The target was RecT, a recombinational prophage-associated DNA repair protein from Staphylococcus.

Target sequence: MANANSFKEQVSKNEVQETNNEKPKGPRQQVSDLLERMAPEIQKALPSHMSAERMARIAMTAISSNPQLLECNPRSLIGALLQASQIGLEPNTALGQAYLIPYYNHKKKEFEAQLQLSYLGLIELATRTGQYKAIYAHEVYKEDEFYYEYGLHKNLVHKPVDDPNGEPVGYYAVYHLQNGGFDFAYWTKNKIELHAGNYSKAVQKGWNSPWKTDFNAMAKKTVLKDLLKYAPKSIEISQAVGSDSKVTEINKQGEIIDITEYGQEALEG

Starting nanobody, numbered sequentially along the chain: DVQLQASGGGSVQAGGSLRLSCVASQNLSDFKVVGWYRQVPGSQRERVALIYNGKEEYAGSVEGRFTISRDNAKNSIYLQMNNLKPEDSAVYYCRAQNDGAYWGQGTQVTVSS

Co-folded model of the target and the binder:
């Protein structure tokens, strides 16, 4: 069988290098060698409770679940893994809390790894704060009995039908605090679609993305992220909200840099 | 809407055992994820053990000493804690999750040396 190893990149002794493109090793060994060589930078960027050895195991697990990650720019893969480690979520495991997604960068003509948080990942981070009694989100269909009120006397009532027809008309997320406080956010499907188009180049261009393959899950995550923006949270939740759907790299100083193509300034109608 | 009631905490000497229980107010079989977390004052609440898709996950610090289980017929989640150490002293909280996530009130575990 032909060797389909796509991790053809030039790996140097002190850091990731380019140009002299000899590719002598298999992809798992290439990643393992990269992680060992970059261990000092990686250790500087890791949270104090995480070791470089554990990150290497997390990396191998993620690659086993999605070998296409071996085609990504290695520094972006390391950057995404470091972000997941700083948030304290293990990507691409059966727990389904986070995923590393390869994205093709057409300007650079290379794949880059992007960290995507799931709804379950946000729930895990909220659990760590110890302040929540319940967090949930739901789709709303036209047939459902549903109404909500914002303002001083907030209220949300949802009585879903069993087998709704058609597409959802909206989405909401709710939290209840241990102390009895609560809040919710409701977004119409149109607002979700506008958001997806404003913040995702893949959606703008019609390219493949989680918005194309699992819209309802991305919609519920979006509403939950909006709700949690002003809720009781930890530094990990703040980092998760800020890093979700970003592309990053580790630099030579062990810093994680946002290299997302349109970044925060790509908000153009 | 979903209530979780944790119990079984207490004081024990190092090397001892305790069994924590958590009773759900509705059918536990509806929950894909169940688990236990613990918290020491001043720290984040941390995962101790989870069950997801029949697979048990343990924090490294408790692996081999603690066992999580669920009994859907009794709507209960259990944590058997053996060979307890002073470092295991904390408030323990149960969690259940389907489309939403729900947490119980805690039960104090104190391990004296």
């Amino acid at each position: 069988m032909a060797n389909a190893n796509s991790f053809k990149e030039q790996v140097s002794k002190n850091e990731v290098q380019e140009t002299n493109n000899e590719k002598p090793k298999g992809p798992r060994q290439q990643v393992s060698d990269l992680l060992e060589r970059m261990a000092p930078e990686i250790q500087k960027a890791l949270p104090s409770h995480m070791s470089a050895e554990r990150m290497a195991r997390i990396a191998m697990t993620a690659i086993s679940s999605n070998p296409q990650l071996l085609e990504c720019n290695p520094r972006s893969l390391i950057g995404a893994l470091l972000q997941a480690s700083q948030i304290g979520l293990e990507p691409n495991t059966a727990l389904g809390q986070a995923y590393l997604i390869p994205y093709y960068n057409h300007k650079k003509k290379e794949f880059e790894a992007q960290l995507q948080l799931s709804y379950l990942g946000l729930i895990e981070l909220a659990t760590r704060t110890g302040q929540y009694k319940a967090i949930y989100a739901h789709e709303v269909y036209k047939e459902d009995e549903f109404y909500y009120e914002y303002g001083l006397h907030k209220n949300l009532v949802h009585k879903p039908v069993d087998d709704p027809n058609g597409e959802p008309v909206g989405y909401y997320a709710v939290y209840h605090l241990q102390n009895g406080g609560f809040d919710f956010a409701y977004w119409t499907k149109n607002k979700i679609e506008l958001h997806a188009g404003n913040y995702s180049k893949a959606v703008q261009k019609g390219w493949n993305s989680p918005w194309k393959t699992d819209f309802n899950a991305m919609a519920k995550k979006t509403v939950l992220k909006d709700l949690l923006k002003y809720a009781p949270k930890s530094i990990e939740i703040s980092q998760a909200v800020g890093s979700d759907s970003k592309v990053t790299e580790i630099n030579k100083q062990g810093e994680i840099i946002d290299i997302t193509e349109y970044g925060q300034e790509a908000l153009e109608g | 809407d979903v209530q979780l009631q944790a119990s079984g905490g207490g004081s024990v000497q190092a090397g001892g055992s305790l069994r924590l229980s958590c009773v759900a107010s509705q059918n536990l079989s509806d929950f894909k994820v169940v688990g236990w977390y613990r918290q020491v004052p001043g720290s984040q609440r941390e995962r101790v053990a989870l069950i997801y898709n029949g697979k048990e996950e343990y924090a490294g610090s408790v692996e081999g000493r603690f066992t999580i289980s669920r009994d859907n017929a009794k709507n209960s989640i259990y944590l058997q804690m053996n060979n307890l150490k002073p470092e295991d002293s904390a408030v323990y909280y149960c969690r259940a999750q389907n489309d939403g996530a729900y947490w119980g009130q805690g039960t104090q575990v104190t391990v004296s040396s």

All structures and effects on binding described here came from computed models of the complex, and none was measured.

The first variant carried p.Leu50Phe in the binder's CDR2, where the leucine rested against Leu95 in a target loop. The substitution was predicted to be harmless but no help, and the starting design remained the current lead. Phenylalanine met the same leucine and found no additional partner, which suggested that either hydrophobic side chain could cover this spot.

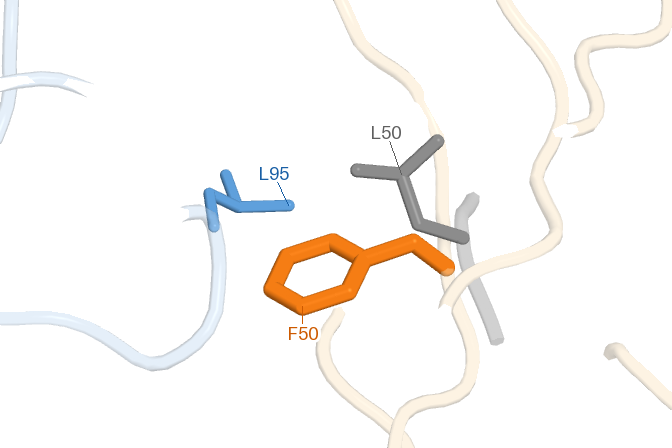
The p.Leu50Phe substitution beside target Leu95, with the old side chain in gray, the new one in orange and the target in blue. Only one of the repeated predictions is pictured each time, with dashes for its possible hydrogen bonds; the text goes by what most predictions agree on, which may be fewer bonds.

In CDR3, p.Asp99Thr replaced an aspartate that made a backbone hydrogen bond with target Tyr119. Predicted binding was weaker. The variant could not be placed on the target with confidence, so its contacts were unknown. Threonine branches directly beside the main chain and may have hindered the conformation this loop needed.

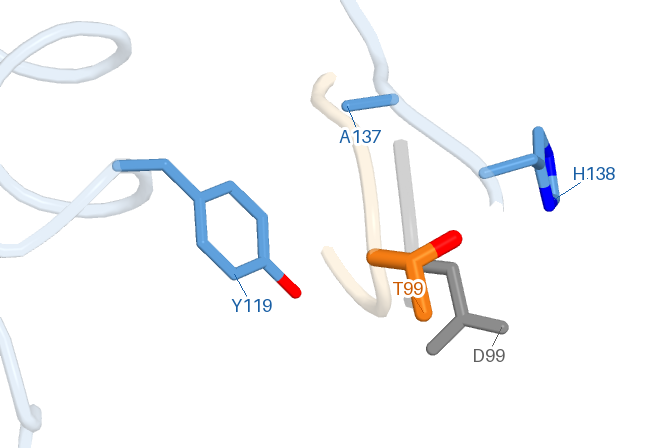
The p.Asp99Thr substitution with target Tyr119, Ala137 and His138.

The neighboring substitution, p.Gly100Asp, added a side chain where the binder only grazed Ile135 and Tyr136 of a target strand. It was disfavored by the calculation. No reliable binding arrangement emerged. The glycine may have left too little room for a charged group, or adopted backbone angles that other residues find difficult.

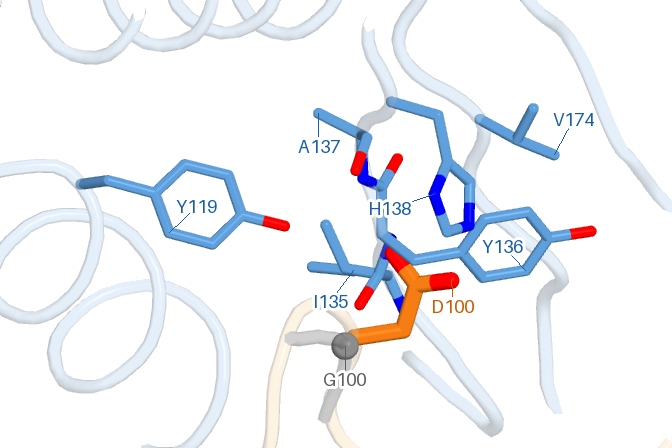
The p.Gly100Asp variant overlaid on the earlier design's pose, near target Tyr119, Ile135, Tyr136, Ala137, His138 and Val174.

Further along CDR3, p.Tyr102Trp exchanged the aromatic ring that lay against target Ala134 and Tyr136. This variant was predicted to bind more tightly and became the current lead. Tryptophan kept both partners. Its larger indole probably covered the same face of the strand more completely, burying more nonpolar surface.

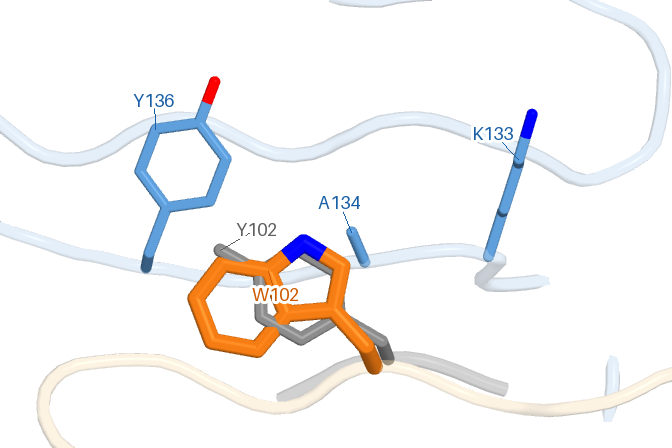
The p.Tyr102Trp substitution with target Lys133, Ala134 and Tyr136.

On this background, p.Gly100Pro altered a glycine that was in faint contact with target Tyr119, Ile123, Ile135 and Tyr136. The variant was expected to be a much weaker binder. Its position on the target was left uncertain. Proline restricts the backbone and adds a bulky ring, and either feature could have disturbed the loop's approach to the target.

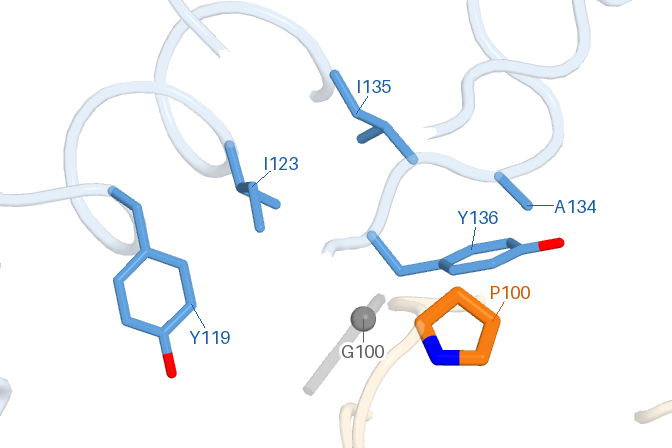
The p.Gly100Pro substitution with target Tyr119, Ile123, Ala134, Ile135 and Tyr136.

Next came p.Ala101Pro, at a CDR3 residue whose main chain was hydrogen-bonded to that of target Ile135. The calculation strongly disfavored it and yielded no dependable complex. Proline has no amide hydrogen to donate and fits poorly into paired strands, so it probably disrupted this backbone pairing.

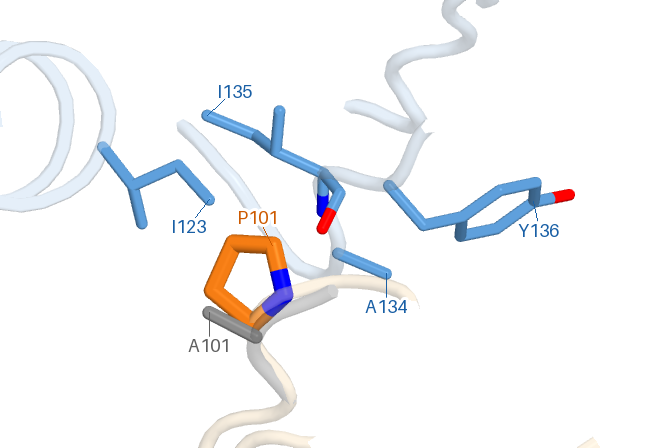
The p.Ala101Pro variant overlaid on the earlier design's pose, near target Ile123, Ala134, Ile135 and Tyr136.

With p.Gly100Arg, a long, positively charged side chain replaced the glycine that skimmed target Tyr119, Ile123, Ile135 and Tyr136. Predicted binding was far weaker. Again the model did not settle on a trustworthy arrangement. Because both signs of charge had now fared poorly here, restricted space or backbone geometry seemed a likelier cause than electrostatics.

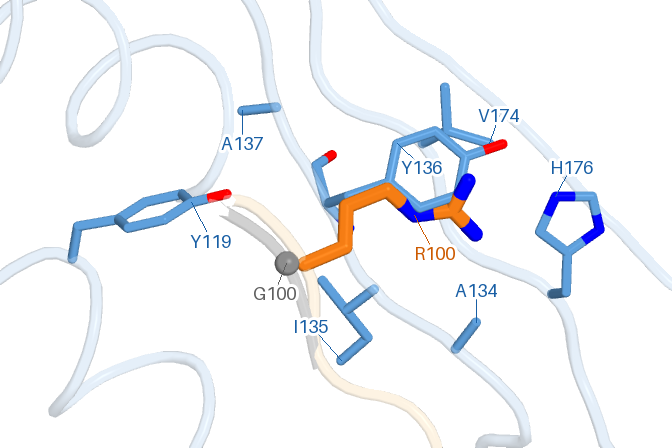
The p.Gly100Arg variant overlaid on the earlier design's pose, near target Tyr119, Ala134, Ile135, Tyr136, Ala137, Val174 and His176.

The substitution p.Asp99Asn returned to the binder aspartate that had a backbone hydrogen bond with target Tyr119. It was predicted to be helpful and was carried forward with Trp102 in the current lead. In place of the Tyr119 bond, Asn99 made two hydrogen bonds to the backbone of target Ala137, one from its main chain and one from its side chain. Asparagine retains the shape of aspartate but is neutral and can donate hydrogen bonds, which probably let it extend the pairing along the target strand.

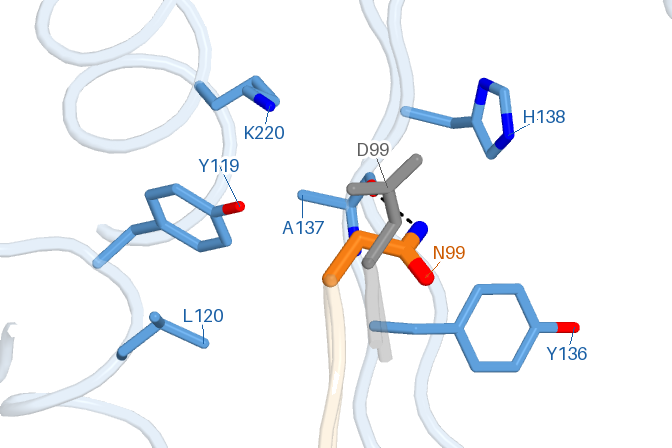
The p.Asp99Asn substitution with target Tyr119, Leu120, Tyr136, Ala137, His138 and Lys220.

In CDR1, p.Val33Asn put a polar amide in place of a valine that leaned on target Leu95. The variant was predicted to bind more weakly. Asn33 held no consistent contact with the target. Elsewhere, binder Tyr37 gained contact with target Thr127, while binder Arg45 met target Arg128 and hydrogen-bonded to the backbone of Gly130. These gains apparently did not make up for the lost hydrophobic contact.

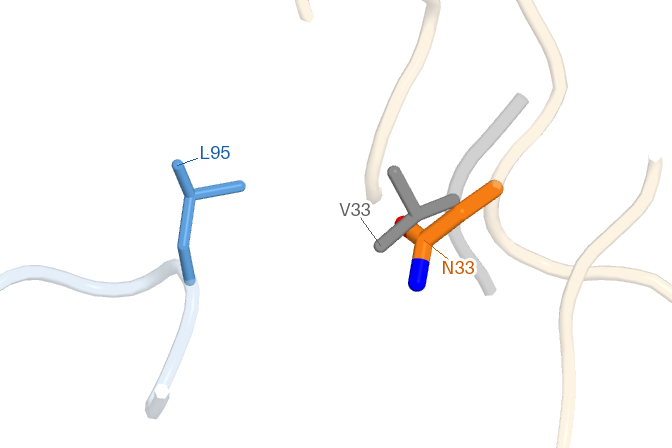
The p.Val33Asn substitution beside target Leu95.

The p.Asn99Thr variant changed the binder asparagine that was doubly hydrogen-bonded to target Ala137. This was predicted to be very harmful. As with the earlier threonine at this position, no credible placement was found. Being neutral and polar was evidently not enough, and the unbranched beta carbon and longer reach shared by aspartate and asparagine probably mattered.

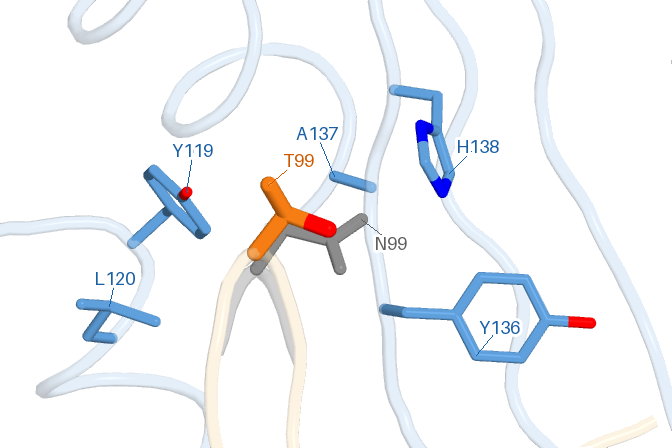
The p.Asn99Thr substitution with target Tyr119, Leu120, Tyr136, Ala137 and His138.

The substitution p.Ala101Ile enlarged the binder side chain at the residue paired through its backbone with target Ile135. Predicted binding was much stronger, and Ile101 joined Asn99 and Trp102 in the current lead. The isoleucine preserved the backbone bond and also nestled against Ile123 and Glu124 of a target helix. Elsewhere, binder Glu46 gained contact with target His49, while binder Tyr37 lost its hydrogen bond to Glu124 and binder Tyr52 lost contact with target Leu95. The gain probably came from filling a nonpolar space that alanine could not reach, using a residue well suited to an extended strand.

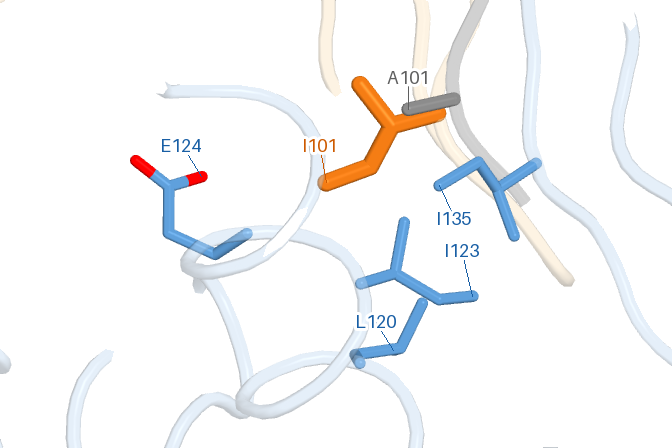
The p.Ala101Ile substitution with target Leu120, Ile123, Glu124 and Ile135.

At the same position, p.Ile101Arg replaced the side chain that sat against target Ile123 and Glu124, beside the backbone bond to Ile135. The result was expected to be a far weaker binder. The modelled complex was too uncertain to assign contacts. Although Glu124 offered an opposite charge nearby, arginine was probably too long and polar for a site that suited a compact hydrophobic group.

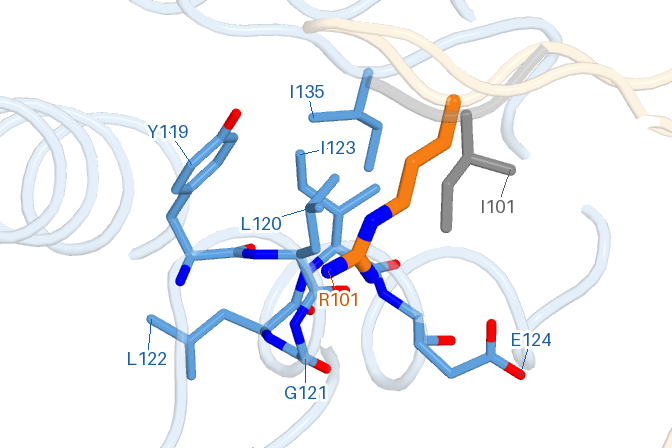
The p.Ile101Arg variant overlaid on the earlier design's pose, near target Tyr119 through Glu124 and Ile135.

Another variant, p.Gly100Leu, placed a hydrophobic side chain where the binder glycine now brushed target Leu120, Ile123, Ile135 and Tyr136. It was heavily disfavored by the calculation and gave no well-defined binding mode. Matching the nonpolar surroundings did not help, consistent with a position constrained by space or backbone shape.

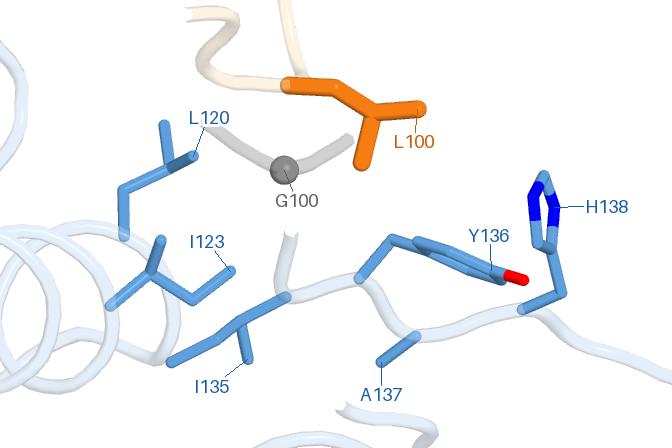
The p.Gly100Leu substitution with target Leu120, Ile123, Ile135, Tyr136, Ala137 and His138.

Earlier in CDR3, p.Gln97Tyr replaced a glutamine that hydrogen-bonded to the backbone of target Leu95. The variant was predicted to bind much more weakly. Tyrosine still made a hydrogen bond to that backbone and added side-chain contacts with target Leu95 and Leu120, while binder Glu46 lost its contact with target His49. These changes did not readily explain so large a setback, although the rigid ring may have strained the overall fit.

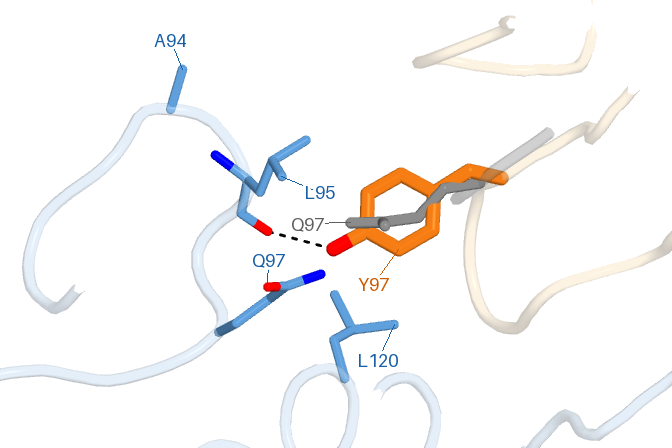
The p.Gln97Tyr substitution with the target's Ala94, Leu95, Gln97 and Leu120.

The substitution p.Asn98Ser shortened a CDR3 residue that had only glancing contact with target Tyr119 and Leu120. Predicted binding was essentially unchanged, and the current lead kept its asparagine. Serine stayed just as marginal to the interface, suggesting that neither small polar side chain contributed much.

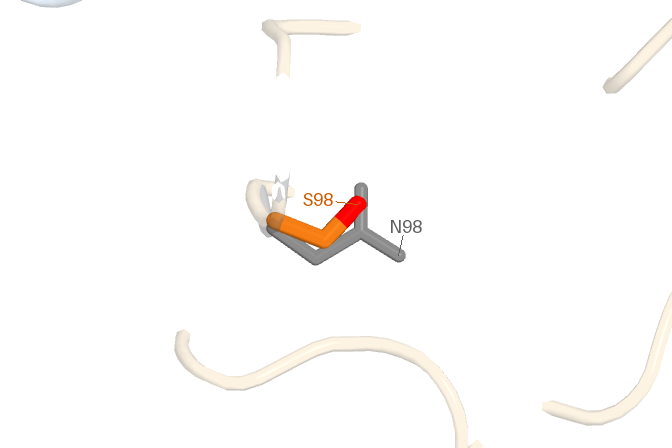
The p.Asn98Ser substitution, with no target residue near enough to be drawn.

With p.Ile101Val, one carbon was trimmed from the binder residue that contacted target Ile123 and Glu124 and paired with the backbone of Ile135. The change was predicted to be harmless, with no clear benefit, so isoleucine was retained. Valine kept the backbone bond and the Ile123 contact but no longer reached Glu124, and binder Gln97 gained contact with target Leu120. A branched hydrophobic group against Ile123 therefore seemed to be the important feature.

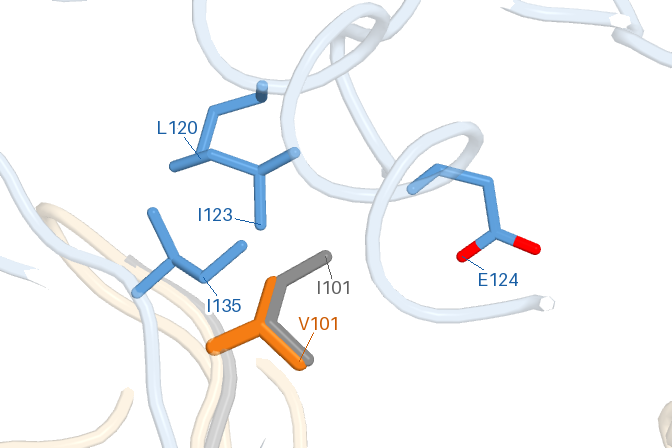
The p.Ile101Val substitution with target Leu120, Ile123, Glu124 and Ile135.

The p.Gly100Ile variant introduced a beta-branched side chain at the binder glycine lying lightly against target Leu120, Ile123, Ile135 and Tyr136. The calculation judged it very harmful to predicted binding, and its placement remained unresolved. The residue that had served well at position 101 apparently could not be accommodated one step earlier, where every replacement tried had compared poorly with glycine.

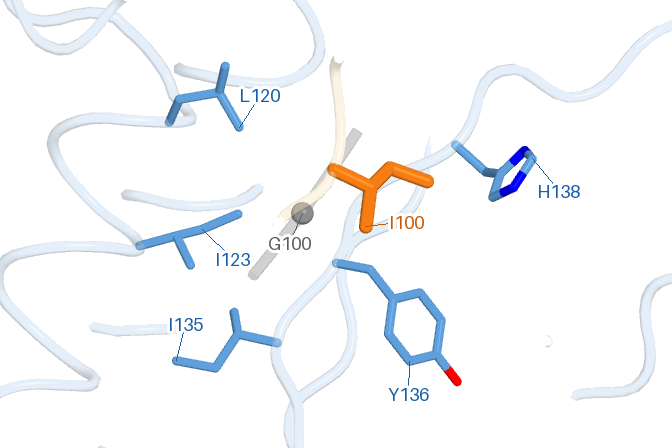
The p.Gly100Ile substitution with target Leu120, Ile123, Ile135, Tyr136 and His138.

The best design overall carried p.Asp99Asn + p.Ala101Ile + p.Tyr102Trp. Its interface was modelled with confidence, and it was predicted to bind much more tightly than the starting nanobody.

Final sequence: DVQLQASGGGSVQAGGSLRLSCVASQNLSDFKVVGWYRQVPGSQRERVALIYNGKEEYAGSVEGRFTISRDNAKNSIYLQMNNLKPEDSAVYYCRAQNNGIWWGQGTQVTVSS

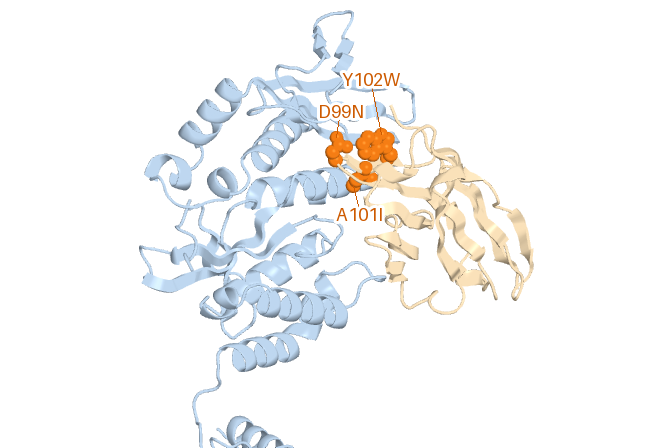
The whole final complex, with the target in pale blue, the binder in pale orange and the side chains that differ from the start as orange spheres.

For this target, the predictions favored a binder that ran alongside the strand from Lys133 to Ala137. Binder Asn99, Ile101 and the framework residue Trp103 paired through their backbones with target Ala137, Ile135 and Lys133, respectively. Along that segment, the preferred side chains were an amide at 99, none at 100, a branched hydrophobic group such as isoleucine or valine at 101, and a large aromatic at 102 to cover target Ala134 and Tyr136.

Around this core, the target's Leu95 appeared to favor nonpolar partners, with valine preferred to asparagine at binder position 33 and either leucine or phenylalanine accepted at 50. Glutamine was preferred to tyrosine at binder position 97, while 98 accepted asparagine or serine. The final model also had salt bridges from binder Arg95, Arg47 and Glu57 to target Glu124, Glu90 and Arg54, respectively, but their contributions were never tested.

The predictions argued against replacing binder Gly100, against threonine at 99, and against proline or arginine at 101. Added bulk was favored at 101 and 102, where nonpolar side chains could cover more of the target while leaving the backbone pairing intact.